# Shaping a minibinder against a calcium-binding protein

The starting design is an 82-residue, three-helix minibinder that lays its first and third helices against a loop-rich surface of a calcium-binding protein from Aphanizomenonaceae.

Target sequence: MADSQGLGTITNDDTTTNAPLTLTGDANNNILVGGSANDTLIGLGGKDTLTGGLGADKFRFNSSFDGMDTITDFSRTQGDKIELFGTGFNSLVWTDGVSNTLASTVFSMGASANSWTNSIIYNNSSGIVYFDPDALGSGSQIALAQLSPGLNLTNQDFIVSW

Starting design: SSLEDFLKKFDKAAEELKKRPTKELKERLEKEFIKEFDEFVKKGGGKLSEKQAKEYEEPLKNILKNAYEKFAKEYEEELKKQ

Predicted starting complex, target first:
């Protein structure tokens, strides 16, 4: 696991095992590349480039300040998830009360929030995931991650941890 | 889920604030929702620990504060046109 000058690259390239790994960056702009296992990628600060590879990967954001990262290959069919550490989002992200899945009332697909509880927004046209701490208020939403446009994300593509 | 049903109550409260954006109404709604949230958590709602539930109280009040501030500003701007 090499951290080269300026852009720290971290790769899960162990071809002899399929064990899940946690790849953690730093405050610089990092490049994190998973493998074929179910990896967890944590870019931390900076503008990171995150590639999950094969498997059901988790792209974890510990706070609203961890973005904007680029997730190059988010795949709903492989079971990839965006993981939000709840205290890092002003505790404005909640689960559905049954599992760790983001509550449907917290999520909206569109350019901006559609209700006072929508704090997580995916703009299907741009591919950007936002955190909006004031929802329908006049404050600006904060870009977390650039994904592909047109993924048709729902609340079920997000999980919350603590 | 019961947490999702609880969260939908904010939309109704925001509609009340839109009709009458007063500080008195905002403060009353805040107290009512925190009381209801405490009862919801006490019954095991949302599978929240006591620590997690306490951390959510201020964010819950902030949702109502955001709605109040928007609608109070809009109301004041409407009065200036008259």
């Amino acid at each position: 696991m090499a951290d080269s000058q300026g852009l720290g690259t971290i790769t899960n390239d162990d071809t002899t095992t399929n064990a899940p790994l946690t790849l953690t960056g730093d405050a610089n702009n990092n490049i994190l590349v998973g493998g074929s296992a179910n990896d967890t990628l944590i870019g931390l600060g900076g503008k990171d480039t995150l590639t999950g590879g094969l498997g059901a990967d988790k792209f974890r954001f510990n706070s609203s300040f961890d973005g904007m990262d680029t997730i190059t290959d988010f795949s709903r069919t492989q079971g990839d998830k965006i993981e939000l550490f709840g205290t890092g989002f002003n505790s404005l992200v909640w689960t559905d009360g049954v599992s760790n899945t983001l509550a449907s009332t917290v999520f909206s697909m569109g350019a901006s929030a559609n209700s006072w509880t929508n704090s997580i927004i995916y703009n299907n046209s741009s591919g950007i995931v936002y955190f909006d701490p004031d929802a329908l208020g006049s404050g600006s939403q904060i870009a977390l991650a650039q994904l592909s446009p047109g993924l048709n994300l729902t609340n079920q593509d997000f999980i919350v941890s603590w | 889920s019961s947490l999702e049903d609880f969260l939908k109550k904010f939309d109704k409260a925001a509609e009340e604030l839109k009709k009458r954006p007063t500080k008195e109404l905002k403060e009353r709604l805040e107290k009512e929702f925190i009381k209801e949230f405490d009862e919801f958590v006490k019954k095991g709602g949302g599978k929240l620990s006591e620590k997690q539930a306490k951390e959510y109280e201020e964010p819950l009040k902030n949702i109502l504060k955001n709605a109040y501030e928007k609608f109070a500003k809009e109301y004041e701007e409407e009065l200036k046109k008259q």

Binder helix 1 runs past target Asp96, Thr105 and Thr117, while helix 3 reaches across target Trp162, Trp94 and Trp116. Throughout, residues numbered 90 or higher are the target's, and all others named are the binder's.

All structures and binding effects here come from a model, with nothing measured in a laboratory. Each candidate is made from, and compared with, the best design so far, called the template.

## Around Trp116 and the start of helix 1

Q: Binder Asp11 only grazes target Ser115 and Trp116. What does D11L do?

A: The mutation is computed to be unfavorable. No reliable bound structure emerges, so contacts cannot explain the result, though a polar side chain may suit this spot better.

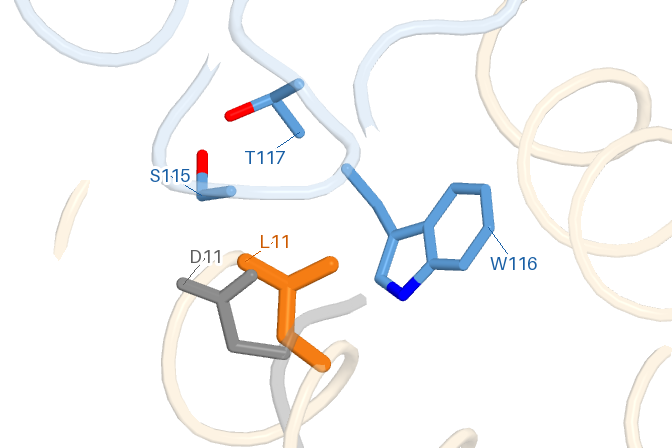
D11L beside target Ser115, Trp116 and Thr117, with the old side chain in gray, the new in orange and target residues in blue. These views use one predicted model apiece and draw its polar contacts as dashes; the description keeps to bonds found in a majority of the models.

Q: Binder Glu4 touches target Asp96 and Ala103 and hydrogen-bonds to Ser104, while Phe71 rests against Trp116. How does E4D+F71Y fare?

A: It is a far better predicted binder and becomes the template. The shorter Asp4 hydrogen-bonds to the backbone and side chains of Ser104 and Thr105, in a short target helix. Tyr71 keeps the aromatic contact with Trp116 and adds a hydrogen bond. Either mutation, or both, could account for the gain.

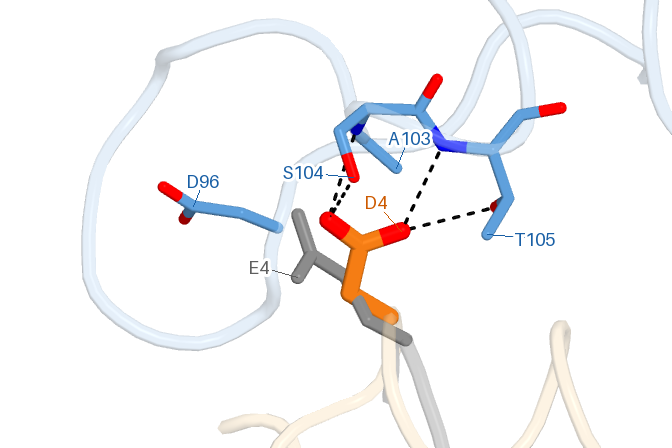
E4D with target Asp96, Ala103, Ser104 and Thr105.

Q: Binder Tyr71 lies against target Trp116 and hydrogen-bonds to it. What follows from Y71W?

A: This is expected to reduce affinity greatly. Trp71 still touches Trp116, but the hydrogen bond is gone, suggesting that tyrosine's hydroxyl or its smaller ring matters here.

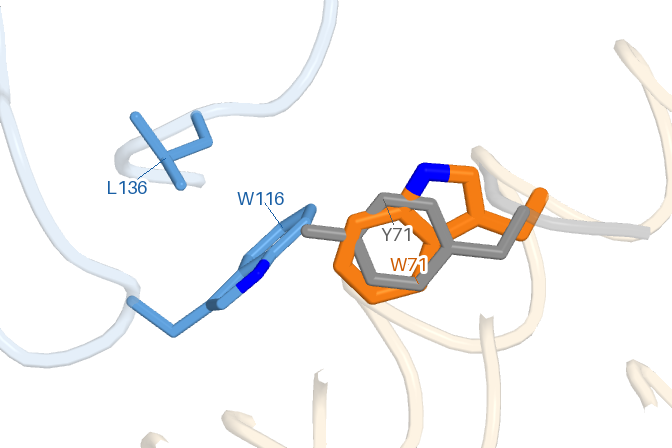
Y71W near target Trp116 and Leu136.

Q: Binder Leu3 contacts target Gly97, and Ile63 contacts Trp116. What is the effect of L3E+I63W?

A: The candidate is far less likely to bind, by the model, and cannot be placed on the target with confidence. A negative charge near Asp96 or crowding at position 63 could be responsible, but the two are not separated.

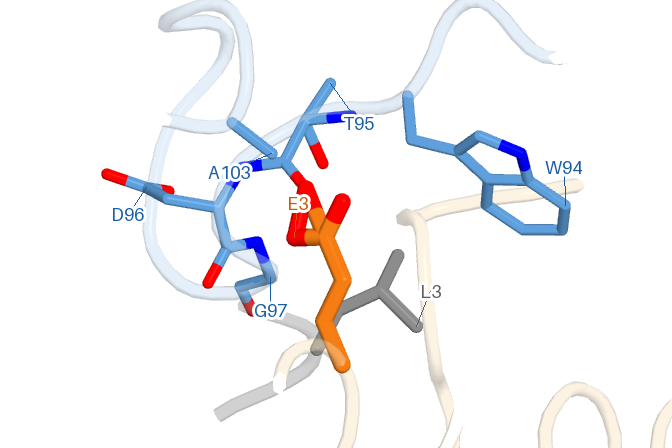
L3E among target Trp94, Asp96 and Gly97.

## Along the loop from Asn90 to Gly97

Q: Binder Asn62 has no consistent partner on the target. How does N62R compare?

A: It is expected to enhance affinity and is carried forward. The long arginine side chain reaches the Asn90 backbone to form a hydrogen bond, a plausible source of the gain. Elsewhere, binder Asp11 gains a bond to the Thr117 backbone, and Phe37 meets Trp94.

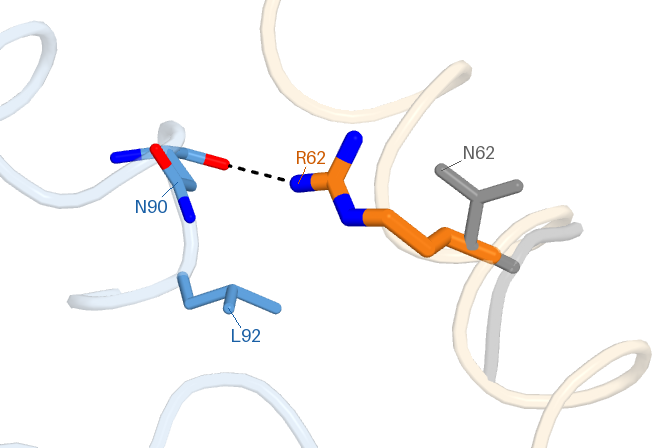
N62R beside target Asn90 and Leu92.

Q: Binder Leu3 now touches target Trp94 and Gly97. What happens with L3I?

A: Predicted binding is about the same, so the template keeps leucine. Ile3 holds on to Trp94 and trades Gly97 for Asp96, while binder Asp11 shifts from Thr117 to Ser115. The two similarly sized hydrophobic residues appear to do equivalent jobs.

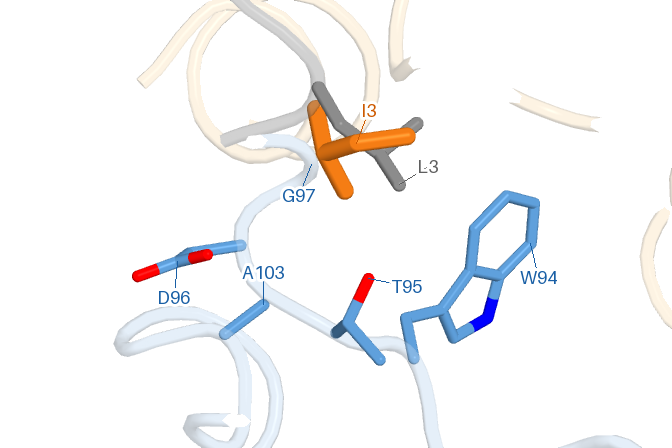
L3I with target Trp94, Asp96 and Gly97.

Q: Binder Pro59, within helix 3, sits against target Ser91. What does P59S bring?

A: The mutation is computed to be favorable and joins the template. Ser59 hydrogen-bonds to the Ser91 backbone and to Trp94, and also touches Leu92. Its small hydroxyl probably helps by making bonds that proline cannot, and removing a proline may also ease the helix.

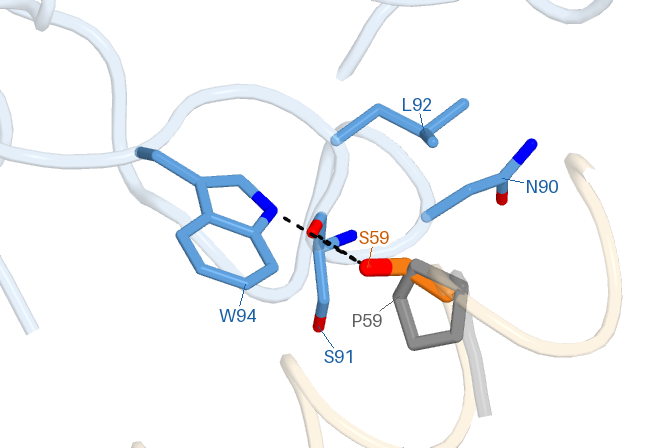
P59S next to target Ser91, Leu92 and Trp94.

Q: Binder Ser1 hydrogen-bonds to the target's Asp96 backbone. Tyr56 contacts Trp94 and Trp162 and bonds to the backbone of Val93 and Thr95. How does S1R+Y56D turn out?

A: The result is a poorer predicted binder. Arg1 finds no lasting contact, and Asp56 retains only Trp94. New hydrogen bonds from binder Leu3 and Asp11 apparently fail to compensate. Losing the tyrosine is a plausible cost, but its share cannot be separated from that of S1R.

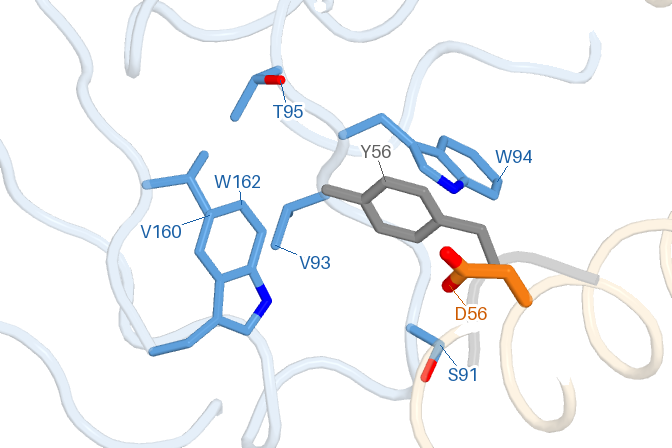
Y56D among target Val93, Trp94, Thr95 and Trp162.

Q: Binder Leu3 contacts target Trp94, Asp96 and Gly97, while Leu48, in a binder loop, just brushes Thr95. What comes of L3I+L48F?

A: This pair is more likely to bind, by the model, and both mutations are kept. Ile3 touches Trp94 and Asp96, and Phe48 lies against Gly97, where the lack of a side chain leaves room for a flat ring. Binder Lys47 gains a backbone-to-backbone hydrogen bond with Gly97, and Tyr56 gains a bond to Trp162. Since L3I alone is neutral on an earlier template, L48F is the likelier contributor, though it is never tested alone.

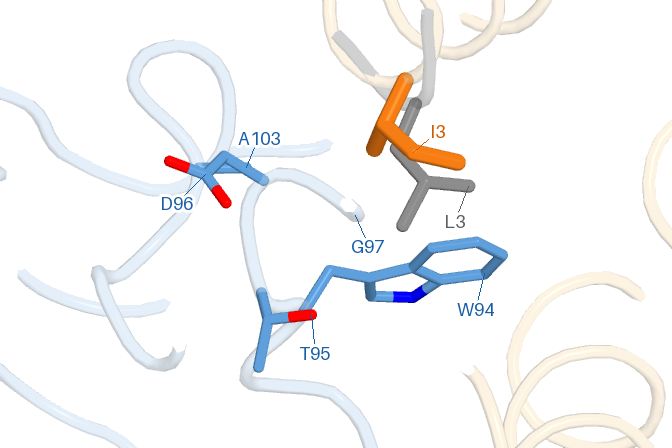
L3I near target Trp94, Thr95, Asp96 and Gly97.

## Facing the target's tryptophans

Q: Binder Ile63 touches target Leu92 and Trp116. What does I63F do?

A: It is expected to reduce affinity. Phe63 keeps Leu92 but swaps Trp116 for Thr117, and binder Asp11 and Glu15 lose their hydrogen bonds to Trp116. The rigid ring may disturb the arrangement around that tryptophan.

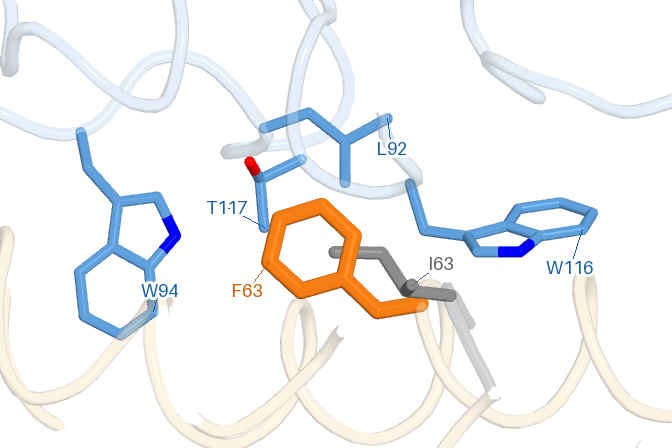
I63F with target Leu92, Trp94, Trp116 and Thr117.

Q: Binder Phe37, on helix 2, leans against target Trp94. How does F37V fare?

A: This change is computed to be unfavorable. Val37 scarcely reaches Trp94, binder Lys47 and Phe48 lose hold of Gly97, and Tyr56 loses its bond to Thr95. Phe48 now meets Trp94 instead, suggesting that the larger residue at 37 helps position the binder loop.

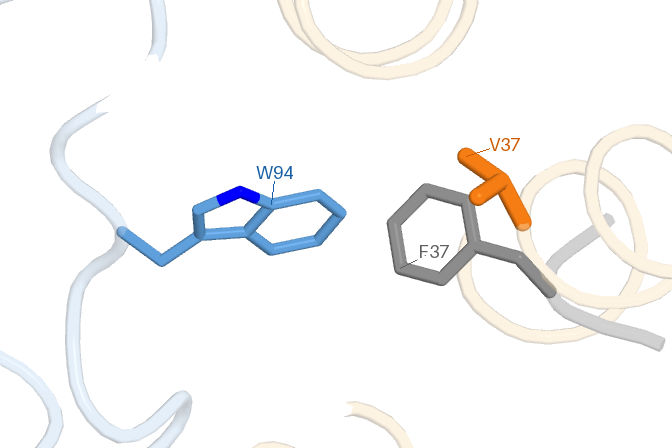
F37V beside target Trp94.

Q: Binder Glu55 hydrogen-bonds to target Ser91 and touches Trp162. What is the effect of E55Q?

A: Expected affinity is essentially unchanged, and the template stays. Gln55 makes the same contacts, so the negative charge seems unnecessary.

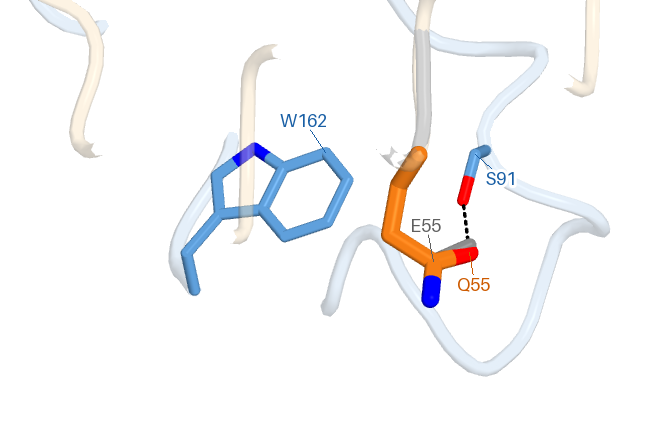
E55Q with target Ser91 and Trp162.

Q: Binder Lys8 contacts target Thr105, and Ile63 contacts Leu92 and Trp116. How does K8R+I63M compare?

A: It is about as likely to bind, by the model, and is not adopted. Arg8 keeps Thr105, Met63 touches Leu92 and Thr117, and binder Asn66 gains a bond to the Pro133 backbone. Methionine gives up Trp116 just as phenylalanine does, so that loss alone probably does not explain I63F. A flexible chain may be easier to accommodate than a ring.

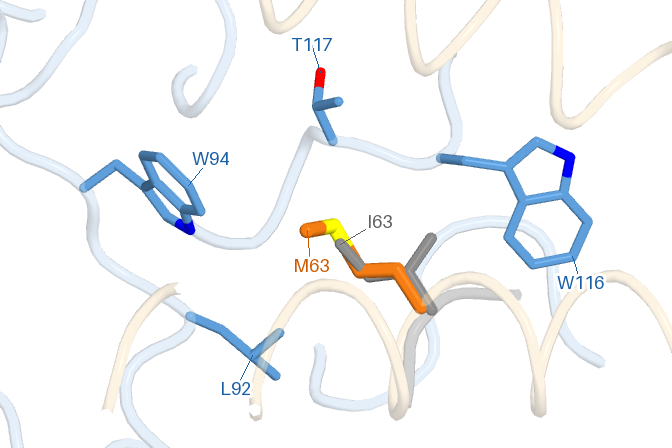
I63M among target Leu92, Trp94, Trp116 and Thr117.

## Near Thr105 and Trp94

Q: Binder Asp4 touches target Ala103 and hydrogen-bonds to Ser104 and Thr105, while Phe10 lightly brushes Thr117. What happens with D4Y+F10L?

A: The pair is computed to be roughly neutral, leaving the template in place. Tyr4 keeps only a contact with Thr105, and Leu10 has no regular partner. Binder Asn66 gains contacts with Trp116 and Pro133, while Ser1 and Leu60 lose theirs. The contacts do not readily explain this tolerance, which cautions against calling the Asp4 hydrogen bonds essential.

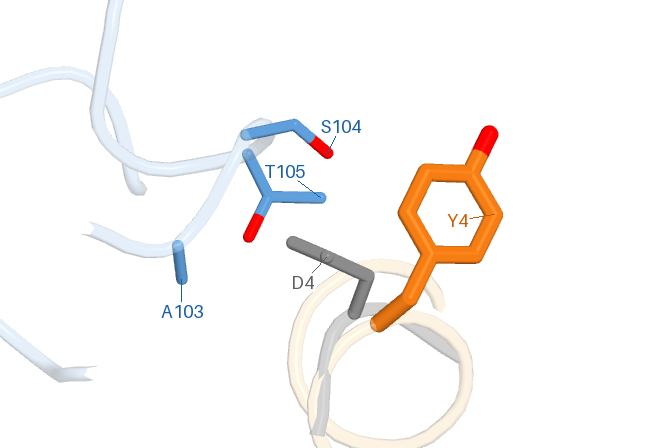
D4Y beside target Ala103, Ser104 and Thr105.

Q: Binder Ile3 rests against target Trp94 and Asp96. What does I3V do?

A: Predicted affinity holds about level, and isoleucine stays. The shorter Val3 keeps Asp96 but loses Trp94, perhaps at little cost because other binder residues still cover that ring.

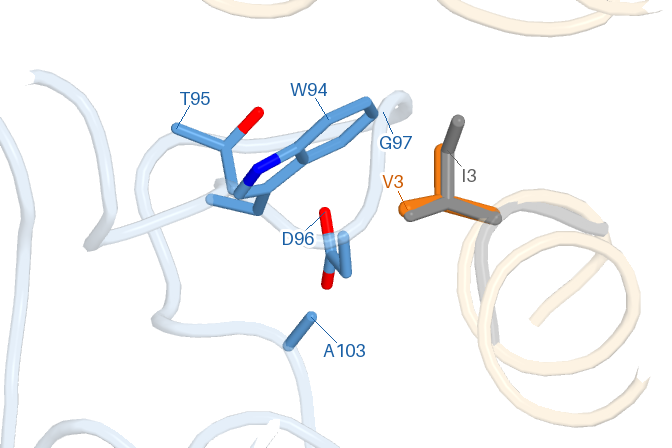
I3V with target Trp94, Asp96 and Gly97.

Q: Binder Lys8 lies against target Thr105, and Phe37 against Trp94. What follows from K8A+F37E?

A: The candidate is a poorer predicted binder and is set aside. Both new residues make only marginal contact with those partners. Replacing a ring with a charge beside Trp94 is probably costly, in line with F37V, but K8A may contribute too.

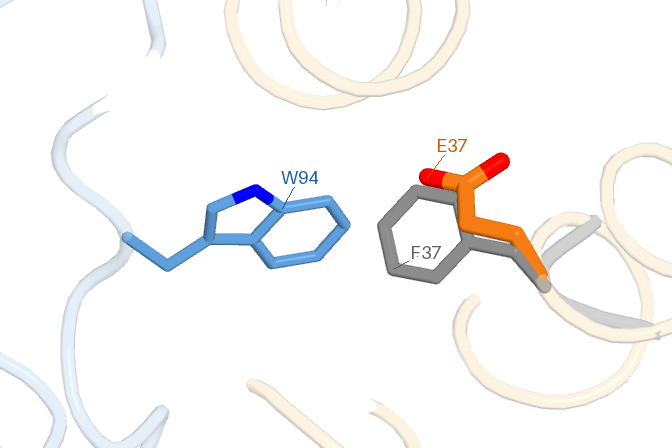
F37E next to target Trp94.

## The whole interface

The best design carries L3I+E4D+L48F+P59S+N62R+F71Y. It is a far better predicted binder than the starting design, and its interface is modelled with confidence.

Final design: SSIDDFLKKFDKAAEELKKRPTKELKERLEKEFIKEFDEFVKKGGGKFSEKQAKEYEESLKRILKNAYEKYAKEYEEELKKQ

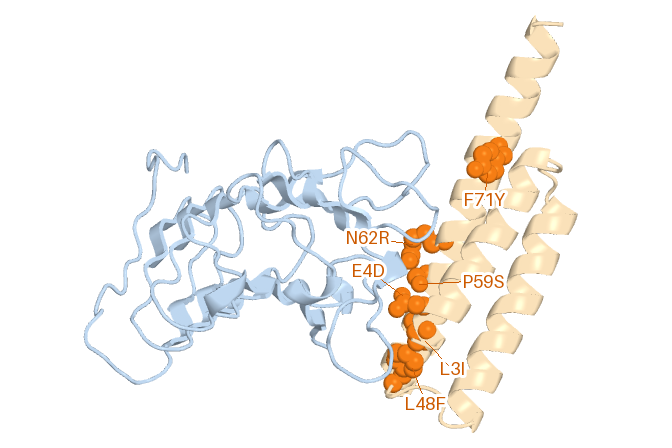
The final complex, with the target in pale blue, the binder in pale orange and side chains that differ from the start as orange spheres.

The predictions favor a binder that surrounds target Trp94 and Trp116 with nonpolar surface and hydrogen-bonds to the nearby loops. At Trp116, they favor tyrosine at binder position 71, a nonaromatic hydrophobic residue at 63 and aspartate over leucine at 11. Around Trp94, they favor phenylalanine at 37, serine at 59 and probably tyrosine at 56. Arginine at 62 and, probably, phenylalanine at 48 extend that hold to the backbone of Asn90 and Gly97.

There is more freedom at binder position 3, which accepts leucine, isoleucine or valine, and at 55, which accepts glutamate or glutamine. Positions 4, 8 and 10 also tolerate some change, though the evidence comes only from paired mutations. The changes to avoid, by the model, are tryptophan at 71, an aromatic ring at 63, leucine at 11, and loss of the ring at 37 or, less certainly, at 56.